# Reading an Antibody Interface on a DUF7352 Domain

The surface at issue is a patch where strands meet loops, mixing aromatic, aliphatic, polar and charged side chains. It belongs to the DUF7352 domain-containing protein of *Deinococcus cavernae*, and the binder is an antibody Fv, a VH paired with a VL. Structures and binding changes alike are computed here; nothing was measured at the bench.

Target: MPHILTEHPLNLDEPTQLRLPSGARVVNITVQHKNGAQTPILVVRSDRQERRSSVPRTFILVTPGQDVPEAAKYLGLLSAPWLHRHVLEVM

Starting design: VH: EVQLVQSGAEVKEPGSSVKVSCKASGGTFSDYAISWVRQAPGQGLEWMGVILPIKGHTNYAQKFQGRVTITADESTTTVYMELSSLRSDDTALYYCARNLTRQLEYYPPGDGFDPWGQGTLVTVSS VL: AIRMTQSPSSLSASVGDRVTITCRASQSYYIKVNWYQQKPGKAPKVLIYGTSNLQSGVPSRFSGSGSGTDFTLTISRLQPEDFATYYCQQIRDGKTSFGGGTKVEIK

The two are predicted to dock like this:
């Protein structure tokens, strides 16, 4: 089955809206360390045959004590010396 | 009681570099982030960067990225700030300050700075 | 980066006055603000941390409040030792921004 992985930077302080292929699956979240910057990254697995389809998906980064939408899926925690954020998808 | 003691005043030529030391005494060194903040004469406070001494992780203000280097020597409980390519508007009082809250691996400190060093005057001659 | 706009830049007040100093953050996202007092020739001293928490040893006439983008420091009954410059600060993702300062002078 031909699948591809793509990487997508996430916004720290505002929602990130991505257009992803239909059926795309978030498979990891990570922090990229380049040029002294720490960038949150969403890793998405998608079907190569679906690459022309385009579905809006919204992701947010929150800190402890911050309100979260009721319809949100928890994706995990990003933790690095200067970055500590919980990642959610707004459904 | 934790104290931060800084190196003495310096007079520098434009284009040169300065390296200011900040020695921690009387407390835990490695678990607290150390920031550098400067204050030009009659001006406000300007944050330059921060280091977590155990692993040497740093984070610099964009304005100083490329000119500032912050390092730590755990064996002497000393942090250093080096500012290169000095110019007259770098004349200021330079402070080191400890983050109030211990840095846990997962939680960057957010509760302000306490204590502060006494300040180091750096004068860049015109 | 979050910028902190502090107002007023200076004010004149008498002993016993109620003084209010404000800071506005450039972004409305969930932040907390710390407050410092600085007297001439001295390093800043933290008064309030996490928006409203009084630092140990600081008189109860100092209080902090705020949420969203708007934060205040209040001195309920100004004392002679309170004539100083005050700064707000935020820290987010290991980066710090200070407000421009408010000089509180005797009237």
């Amino acid at each position: 089955m031909p699948h591809i992985l793509t990487e997508h930077p996430l916004n720290l302080d505002e929602p990130t809206q991505l257009r992803l292929p239909s059926g795309a699956r978030v498979v990891n979240i990570t922090v990229q360390h380049k040029n002294g910057a720490q960038t949150p990254i969403l890793v998405v697995r998608s079907d190569r045959q679906e690459r022309r389809s385009s579905v809006p998906r919204t992701f947010i980064l929150v800190t402890p004590g911050q309100d979260v939408p009721e319809a949100a899926k928890y994706l995990g925690l990003l933790s690095a010396p200067w970055l500590h954020r919980h990642v959610l998808e707004v459904m | 009681e934790v104290q931060l003691v800084q190196s003495g005043a310096e007079v520098k030529e434009p284009g040169s570099s300065v390296k200011v030391s900040c020695k921690a005494s009387g407390g835990t060194f490695s678990d607290y982030a150390i920031s550098w903040v400067r204050q030009a004469p009659g001006q406000g406070l300007e944050w330059m960067g921060v280091i977590l001494p155990i692993k040497g992780h740093t984070n610099y203000a964009q304005k100083f990225q490329g000119r500032v280097t912050i390092t730590a020597d755990e064996s002497t409980t000393t942090v250093y700030m080096e500012l290169s390519s000095l110019r007259s508007d770098d004349t200021a009082l330079y402070y080191c300050a400890r983050n109030l809250t211990r840095q846990l691996e997962y939680y960057p400190p957010g509760d302000g700075f306490d204590p502060w060093g006494q300040g180091t005057l750096v004068t860049v001659s015109s | 980066a979050i910028r902190m706009t502090q107002s007023p830049s200076s004010l004149s007040a008498s002993v016993g006055d109620r003084v209010t100093i404000t800071c506005r953050a450039s972004q409305s996202y969930y932040i907390k603000v710390n407050w410092y007092q600085q007297k001439p020739g001295k390093a800043p001293k933290v008064l309030i941390y996490g928006t409203s928490n009084l630092q140990s040893g600081v008189p109860s006439r100092f209080s902090g409040s705020g949420s969203g983008t708007d934060f205040t420091l209040t001195i309920s009954r100004l004392q002679p030792e309170d004539f100083a410059t005050y700064y707000c600060q935020q820290i987010r993702d290991g980066k710090t921004s200070f407000g421009g300062g408010t000089k509180v002078e005797i009237k």

Numbering runs sequentially along each chain. On the target, strands supply His33, Ala37, Gln38, Ser79, Ala80, Leu83, His84 and Arg85, while loops supply Leu12, Asp13, Asn35, Gly36, Thr63, Pro64, Gln66, Pro81 and Trp82. Each mutant is compared with the incumbent, the best design so far. The starting design is the first incumbent, and the model cannot place it reliably on the target.

## Mutant 1

Q: The edits are VH alanine 33 to lysine, in CDR-H1, and VH threonine 58 to glycine, in CDR-H2. With no reliable placement, what the old residues touch is unknown. After these edits, is the binder predicted to hold the target more or less avidly?

A: Less avidly, it seems, so the incumbent stays. The mutant has no reliable placement either. Lysine adds a charge and glycine removes a side chain, but no contacts show which matters.

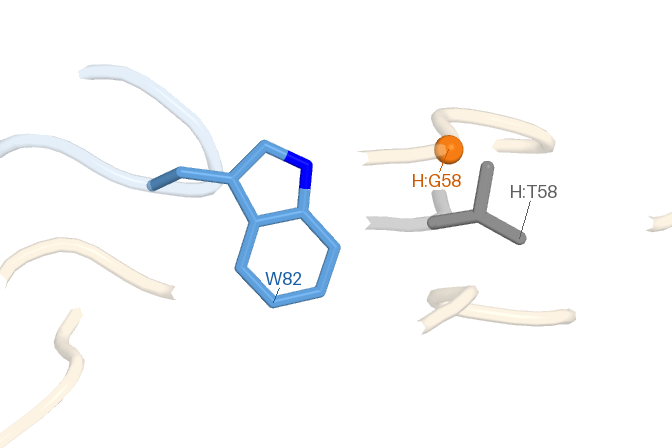
Close-up of VH threonine 58 to glycine, with the old side chain gray, the new one orange and target Trp82 blue. Here and below, any dashes link polar atoms that lie close in one sampled model; the description keeps to bonds found in a majority of the models.

## Mutant 2

Q: Two loops change: VH proline 109 to valine in CDR-H3, and VL glycine 94 to threonine in CDR-L3. The old contacts are again unknown. Estimate whether this pair improves, impairs or maintains predicted binding.

A: It likely impairs binding, and the incumbent stays. The new residues cannot be placed with confidence, so the contacts offer no explanation.

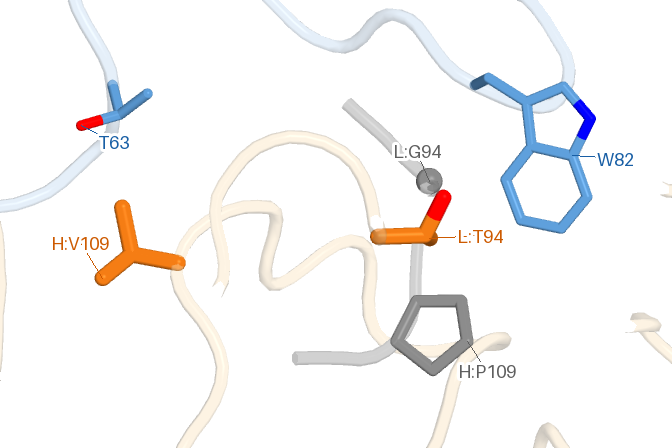
Close-up of VL glycine 94 to threonine and VH proline 109 to valine, with target Thr63 and Trp82.

## Mutant 3

Q: The edits are VH asparagine 59 to leucine, in CDR-H2, and VH asparagine 99 to serine, in CDR-H3. Neither asparagine has a known contact. How is this mutant predicted to bind the target compared with the incumbent?

A: It is predicted to bind more tightly, and becomes the new incumbent. Leu59 now rests against target Ala37, Gln38 and Trp82, while Ser99 finds no lasting contact. A nonpolar side chain probably suits Trp82 better than a polar one, though the edits were not tested apart.

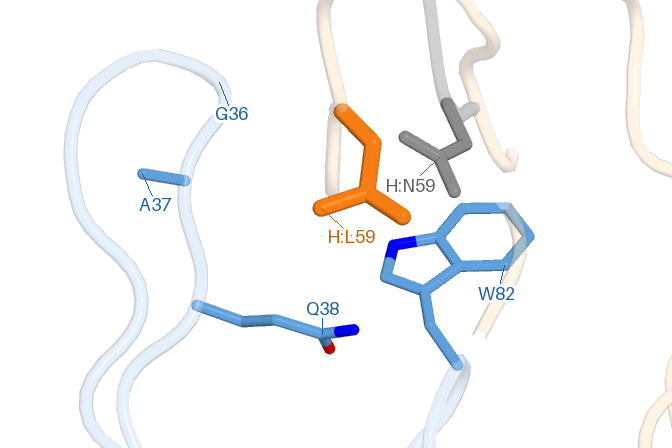
Close-up of VH asparagine 59 to leucine, with target Gly36, Ala37, Gln38 and Trp82.

## Mutant 4

Q: Three VH residues change: alanine 33 to proline, leucine 59 to asparagine, and glutamate 105 to aspartate in CDR-H3. In the incumbent, Ala33 sits against target Trp82, Leu59 covers Ala37, Gln38 and Trp82, and the backbone of Glu105 hydrogen-bonds to Ser79. Is this mutant worth pursuing for predicted binding?

A: No, it is predicted to bind much worse, and the incumbent stays. The model no longer finds a dependable placement. Returning polar asparagine to a nonpolar contact may contribute, but the three edits cannot be separated.

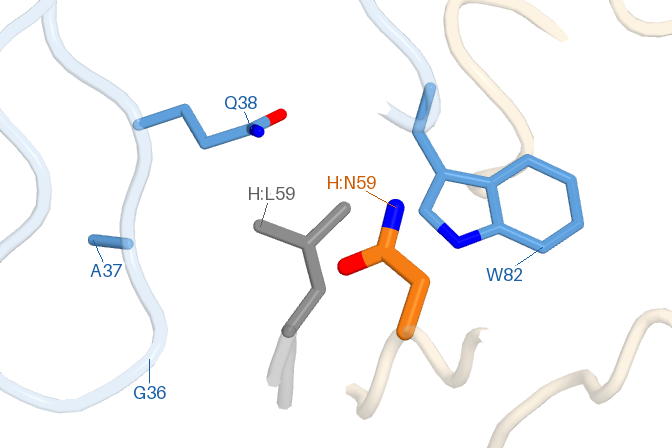
Close-up of VH leucine 59 to asparagine, with target Gly36, Ala37, Gln38 and Trp82.

## Mutant 5

Q: VH leucine 59 changes to arginine, and VL tyrosine 29, in CDR-L1, to asparagine. Leu59 covers target Ala37, Gln38 and Trp82; Tyr29 lies against Asp13. Would these edits be considered an affinity-maturing change, going by the prediction?

A: No, they are predicted to erode affinity severely, and the incumbent stays. Dependable placement is lost again. Arginine puts a charge where leucine made nonpolar contact, a plausible cost, though the loss of Tyr29 may share the blame.

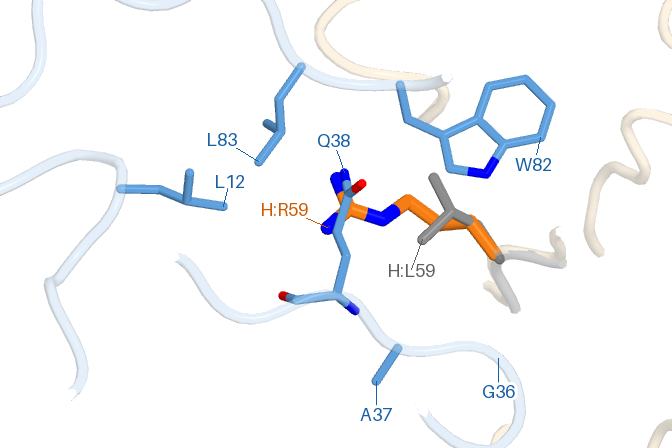
Close-up of VH leucine 59 to arginine, laid onto the earlier design's pose, with target Leu12, Gly36, Ala37, Gln38, Trp82 and Leu83.

## Mutant 6

Q: The VH edits are alanine 33 to threonine, isoleucine 51 to leucine (CDR-H2), and proline 108 to tyrosine (CDR-H3). Ala33 sits against target Trp82, Ile51 only grazes it, and Pro108 rests against His84. Is this an upgrade?

A: No, more of a sidegrade by prediction; the incumbent stays. Thr33 and Leu51 keep the old contacts with Trp82, but Tyr108 has no lasting one. Elsewhere, VH His57 and Gln103 let go of Pro81, and VL Arg92 loses a hydrogen bond to Gln66. The contacts do not explain why these losses cost so little.

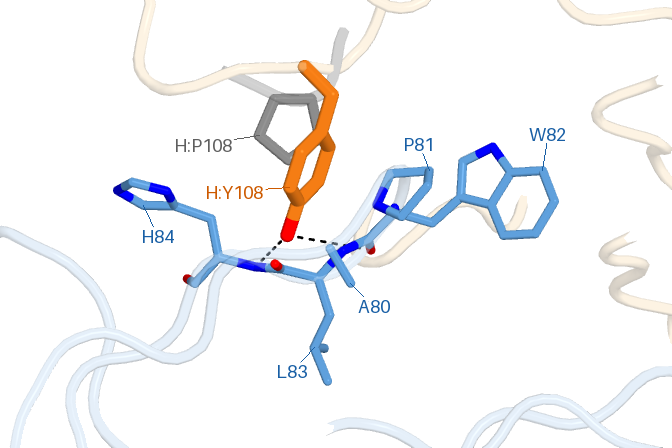
Close-up of VH proline 108 to tyrosine, with target Ala80, Pro81, Trp82, Leu83 and His84.

## Mutant 7

Q: VH tyrosine 106, in CDR-H3, changes to valine, and VL aspartate 93, in CDR-L3, to alanine. Tyr106 lies against target Ser79 and His84, and its backbone hydrogen-bonds to His84. Asp93 forms a salt bridge with Arg85, touches Leu83 and bonds through its backbone to Gln38, despite the nearby negative charge of Asp13. Is the binder now predicted to hold on more or less avidly?

A: Much less avidly, it seems, and the incumbent stays. No trustworthy placement remains. Alanine cannot form the salt bridge with Arg85, a likely loss, but the tyrosine edit is not ruled out as a cause.

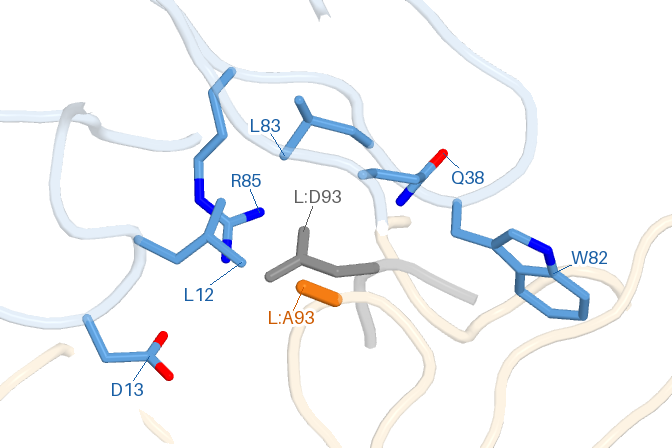
Close-up of VL aspartate 93 to alanine, with target Leu12, Asp13, Gln38, Trp82, Leu83 and Arg85.

## Mutant 8

Q: VH tyrosine 106 changes to lysine, and VL glycine 94 to phenylalanine. Tyr106 has the same contacts with target Ser79 and His84 as before, and Gly94 just brushes Trp82. Estimate whether these edits improve, impair or maintain predicted binding.

A: They likely impair it badly; the incumbent stays. The placement again becomes unreliable. Lysine lacks tyrosine's aromatic ring and phenylalanine adds bulk beside Trp82, so either could be responsible.

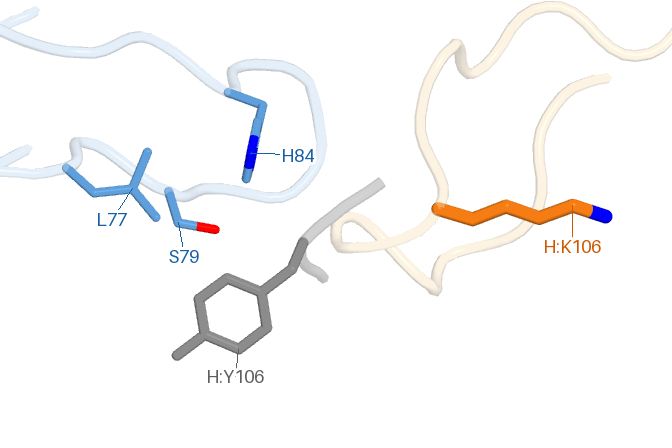
Close-up of VH tyrosine 106 to lysine, laid onto the earlier design's pose, with target Leu77, Ser79 and His84.

## Mutant 9

Q: VH histidine 57, in CDR-H2, changes to isoleucine, and VL tyrosine 30, in CDR-L1, to tryptophan. His57 touches target His33 and Pro81. Tyr30 touches Gly65 and Gln66, and its side chain hydrogen-bonds to the Gly65 backbone. How is this mutant predicted to bind compared with the incumbent?

A: It is predicted to bind more tightly, and it becomes the new incumbent. Ile57 keeps both contacts and adds Trp82, where its nonpolar character probably helps. Trp30 keeps only Gly65. VH Gln103 gains a hydrogen bond to Trp82, while VH Ala33 and VL Tyr29 lose their contacts with Trp82 and Asp13.

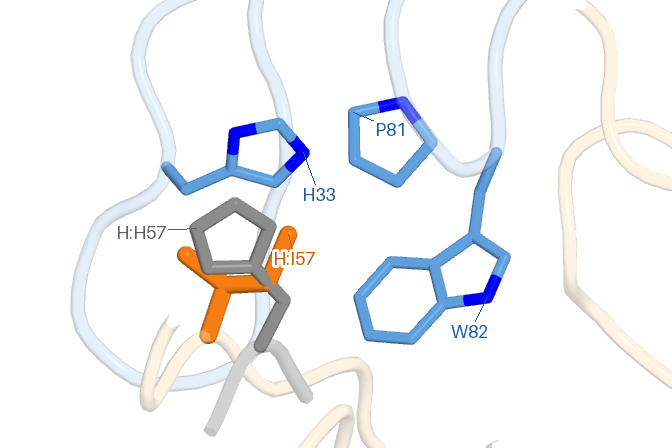
Close-up of VH histidine 57 to isoleucine, with target His33, Pro81 and Trp82.

## Mutant 10

Q: VH isoleucine 57 changes to serine, and VL arginine 92, in CDR-L3, to lysine. Ile57 touches target His33, Pro81 and Trp82; Arg92 lies near the like-charged Arg85. Is this mutant worth pursuing for predicted binding?

A: No, it is predicted to bind worse, and the incumbent stays. Ser57 still meets Pro81 and Trp82 but not His33, perhaps because it is smaller. Lys92 keeps the positive charge near Arg85. VH Ala33 regains Trp82, but VH Gln103 loses its contacts with Pro81 and Trp82.

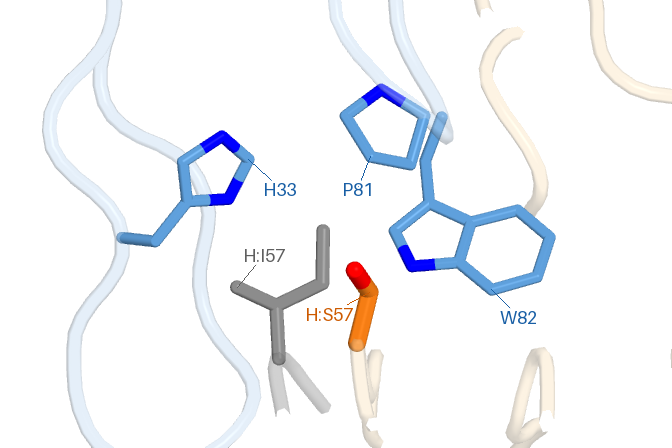
Close-up of VH isoleucine 57 to serine, with target His33, Pro81 and Trp82.

## Mutant 11

Q: The VH edits are isoleucine 57 to proline, tyrosine 106 to glycine, and proline 108 to asparagine. Ile57 touches target His33, Pro81 and Trp82. Tyr106 now merely skims Ser79 and Ala80, and Pro108 rests against Trp82. Would this be considered an affinity-maturing change, going by the prediction?

A: No, affinity is predicted to stay flat, and the incumbent stays. Pro57, also nonpolar, keeps all three contacts, which may help offset other losses. Gly106 and Asn108 hold nothing steadily, and VH Gln103 loses its contacts with Pro81 and Trp82.

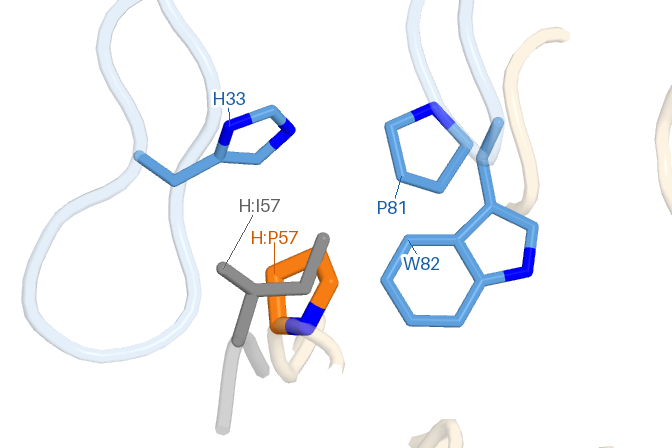
Close-up of VH isoleucine 57 to proline, with target His33, Pro81 and Trp82.

## Mutant 12

Q: VH tyrosine 107, in CDR-H3, changes to glutamine, and VL tyrosine 29 to histidine. Tyr107 rests against target His84, while Tyr29 only skims Thr63. Is this an upgrade?

A: Yes, a predicted upgrade, and the new incumbent. Gln107 moves to Trp82. His29 touches Gln66, and its side chain hydrogen-bonds to the Gly65 backbone, a polar contact that may help. VL Trp30 gains His84, while VH Gln103 loses its contacts with Pro81.

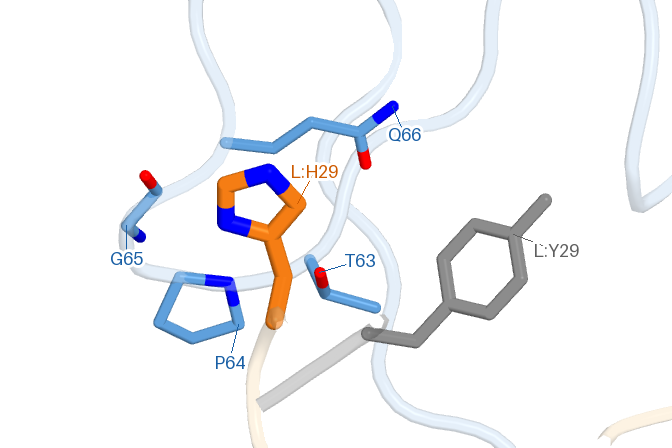
Close-up of VL tyrosine 29 to histidine, with target Thr63, Pro64, Gly65 and Gln66.

## Mutant 13

Q: VH leucine 59 changes to tryptophan, and VL tryptophan 30 to arginine. Leu59 covers target Ala37, Gln38 and Trp82; Trp30 covers Thr63, Pro64 and His84. Is the binder predicted to hold the target more or less avidly?

A: Far less avidly, it seems, and the incumbent stays. Reliable placement disappears. Tryptophan is nonpolar but much larger than leucine, so size may matter at 59; equally, arginine gives up the aromatic ring at VL 30.

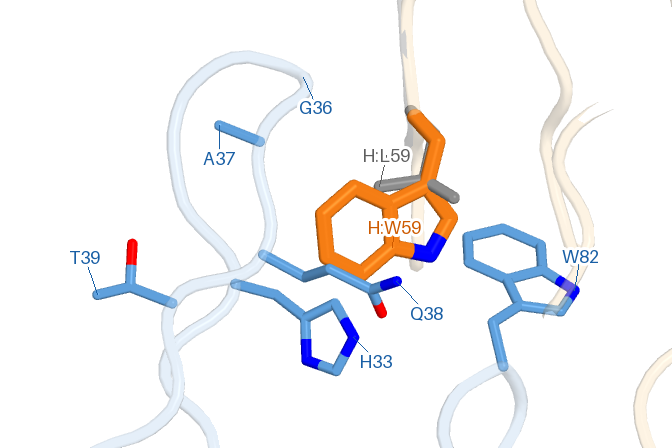
Close-up of VH leucine 59 to tryptophan, laid onto the earlier design's pose, with target His33, Gly36, Ala37, Gln38, Thr39 and Trp82.

## Mutant 14

Q: Two CDR-H2 neighbors change: VH isoleucine 57 to tryptophan and VH leucine 59 to histidine. Ile57 touches target His33, Pro81 and Trp82; Leu59 touches Ala37, Gln38 and Trp82. Estimate whether these edits improve, impair or maintain predicted binding.

A: They likely impair it severely; the incumbent stays. The binder shifts on the target. Trp57 loses His33, His59 keeps only Trp82, and VH Tyr60 lets go of Asn35 and Gly36. The larger ring at 57 and the more polar one at 59 may both fit poorly.

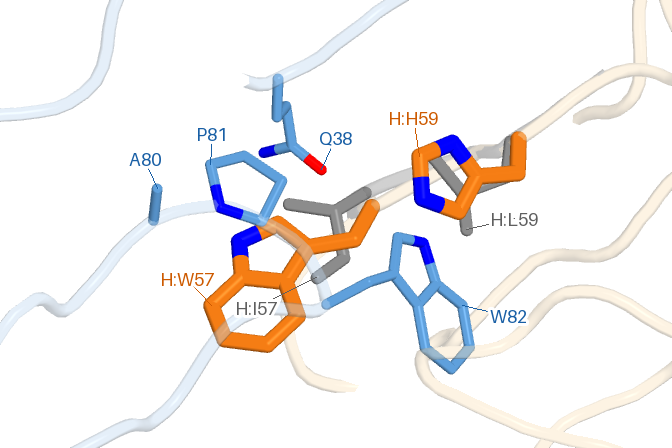
Close-up of VH isoleucine 57 to tryptophan and VH leucine 59 to histidine, the old binder laid onto the new pose, with target Gln38, Ala80, Pro81 and Trp82.

## Mutant 15

Q: VH isoleucine 57 changes to leucine, and VL glycine 94 to valine. Ile57 touches target His33, Pro81 and Trp82, and Gly94 lightly meets Trp82. How is this mutant predicted to bind compared with the incumbent?

A: It is predicted to bind much more weakly, and the incumbent stays. No dependable placement survives to explain it. Leucine is as nonpolar as isoleucine, so lost greasiness at 57 is an unlikely cause; added bulk at VL 94 is one possibility.

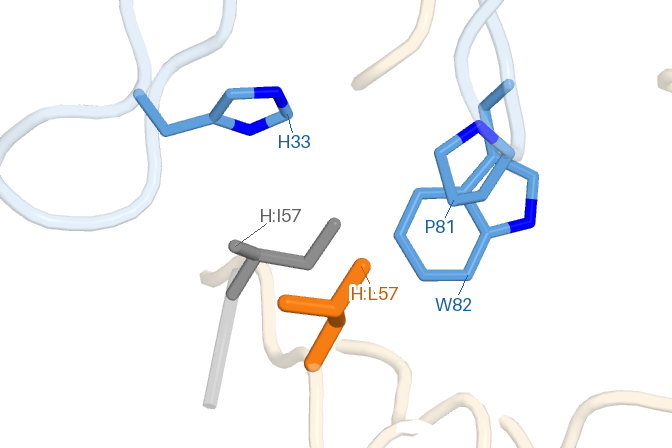
Close-up of VH isoleucine 57 to leucine, with target His33, Pro81 and Trp82.

## Mutant 16

Q: VH isoleucine 57 changes to proline, and VL glycine 94 to alanine. The old contacts are those just described: target His33, Pro81 and Trp82 for Ile57, and a light touch on Trp82 for Gly94. Is this mutant worth pursuing for predicted binding?

A: No, it is predicted to bind much worse, and the incumbent stays. Pro57 keeps every contact, Ala94 sits more firmly against Trp82, and VL Arg92 even gains a salt bridge with Asp13. However, VH Tyr106 and VL Trp30 leave His84, and VH Gln103 loses its hydrogen bond to Trp82. Those losses may matter, but hardly explain so large a drop.

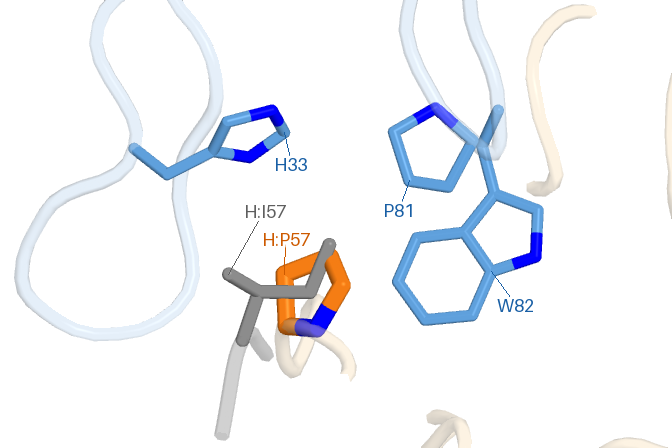
Close-up of VH isoleucine 57 to proline, with target His33, Pro81 and Trp82.

## Mutant 17

Q: The VH edits are threonine 58 to glycine, glutamine 103 to methionine, and glutamine 107 to tyrosine. The Thr58 side chain hydrogen-bonds to the backbone of target Gly36, Gln103 hydrogen-bonds to Trp82, and Gln107 rests against Trp82. Would this be considered an affinity-maturing change, going by the prediction?

A: Yes, it is predicted to mature affinity, and it becomes the new incumbent. Gly58 only skims Gly36, Ala37 and Trp82. Met103 covers Pro81 and Trp82, where a nonpolar side chain plausibly fits. Tyr107 touches Trp82 and pairs backbone to backbone with Pro81. VH Ala33 regains Trp82, VH Tyr106 gains Pro81 and VL Arg92 gains Thr63, while VH Ile57 loses Pro81 and VL Asp93 loses Gln38 and Leu83.

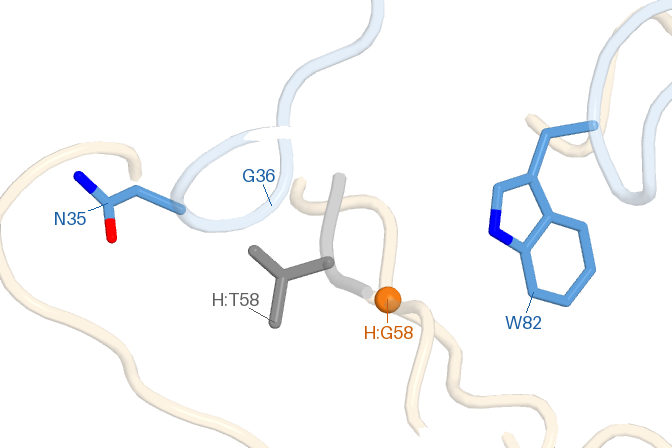
Close-up of VH threonine 58 to glycine, with target Asn35, Gly36 and Trp82.

## The final design

The last incumbent is the best design overall. It is predicted to bind far better than the start, and the model now places it with confidence.

Final design: VH: EVQLVQSGAEVKEPGSSVKVSCKASGGTFSDYAISWVRQAPGQGLEWMGVILPIKGIGLYAQKFQGRVTITADESTTTVYMELSSLRSDDTALYYCARSLTRMLEYYPPGDGFDPWGQGTLVTVSS VL: AIRMTQSPSSLSASVGDRVTITCRASQSHWIKVNWYQQKPGKAPKVLIYGTSNLQSGVPSRFSGSGSGTDFTLTISRLQPEDFATYYCQQIRDGKTSFGGGTKVEIK

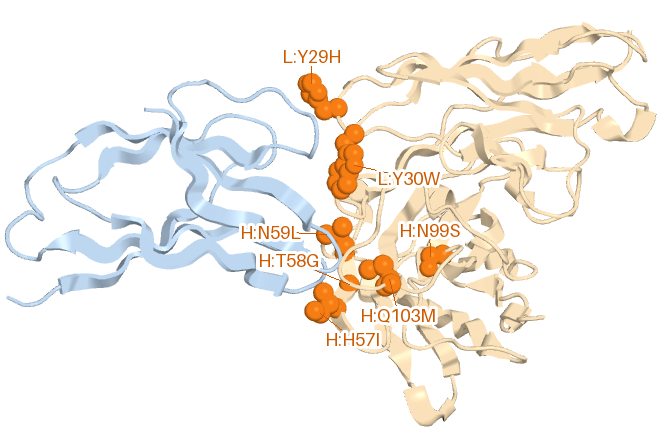
The whole final complex, target pale blue and binder pale orange, with the side chains that differ from the start as orange spheres.

## What this target wants from a binder

The predictions favor a nonpolar VH surface around target Trp82 and Pro81. In the final model, Ala33, Val50, Leu52, Leu59, Met103 and Tyr107 all meet Trp82. Position 59 gives the most consistent hint: leucine arrives with a predicted gain, while asparagine, arginine, histidine and tryptophan all come with large predicted losses. Each had companion edits, so the preference for a medium-sized nonpolar residue is strong but unproven.

At VH 57, isoleucine is the safest choice. Serine, leucine and tryptophan accompany losses, and proline is neutral in one setting and poor in another. VH 58 and 107 also depend on their surroundings, so an edit that fails once may deserve another look in a new background.

On the VL side, the predictions favor tryptophan at 30, against Thr63, Pro64 and His84, and histidine at 29, near Gln66. Opposite charges suit the edge: Arg92 pairs with Asp13, and Asp93 with Arg85. Removing Asp93 coincides with a large predicted loss.

The predictions advise against polar or charged replacements at VH 59, and against any side chain at VL 94, where threonine, phenylalanine, valine and alanine all appear in mutants predicted to be weaker. Glycine is the cautious choice there, although no mutant tests that position alone.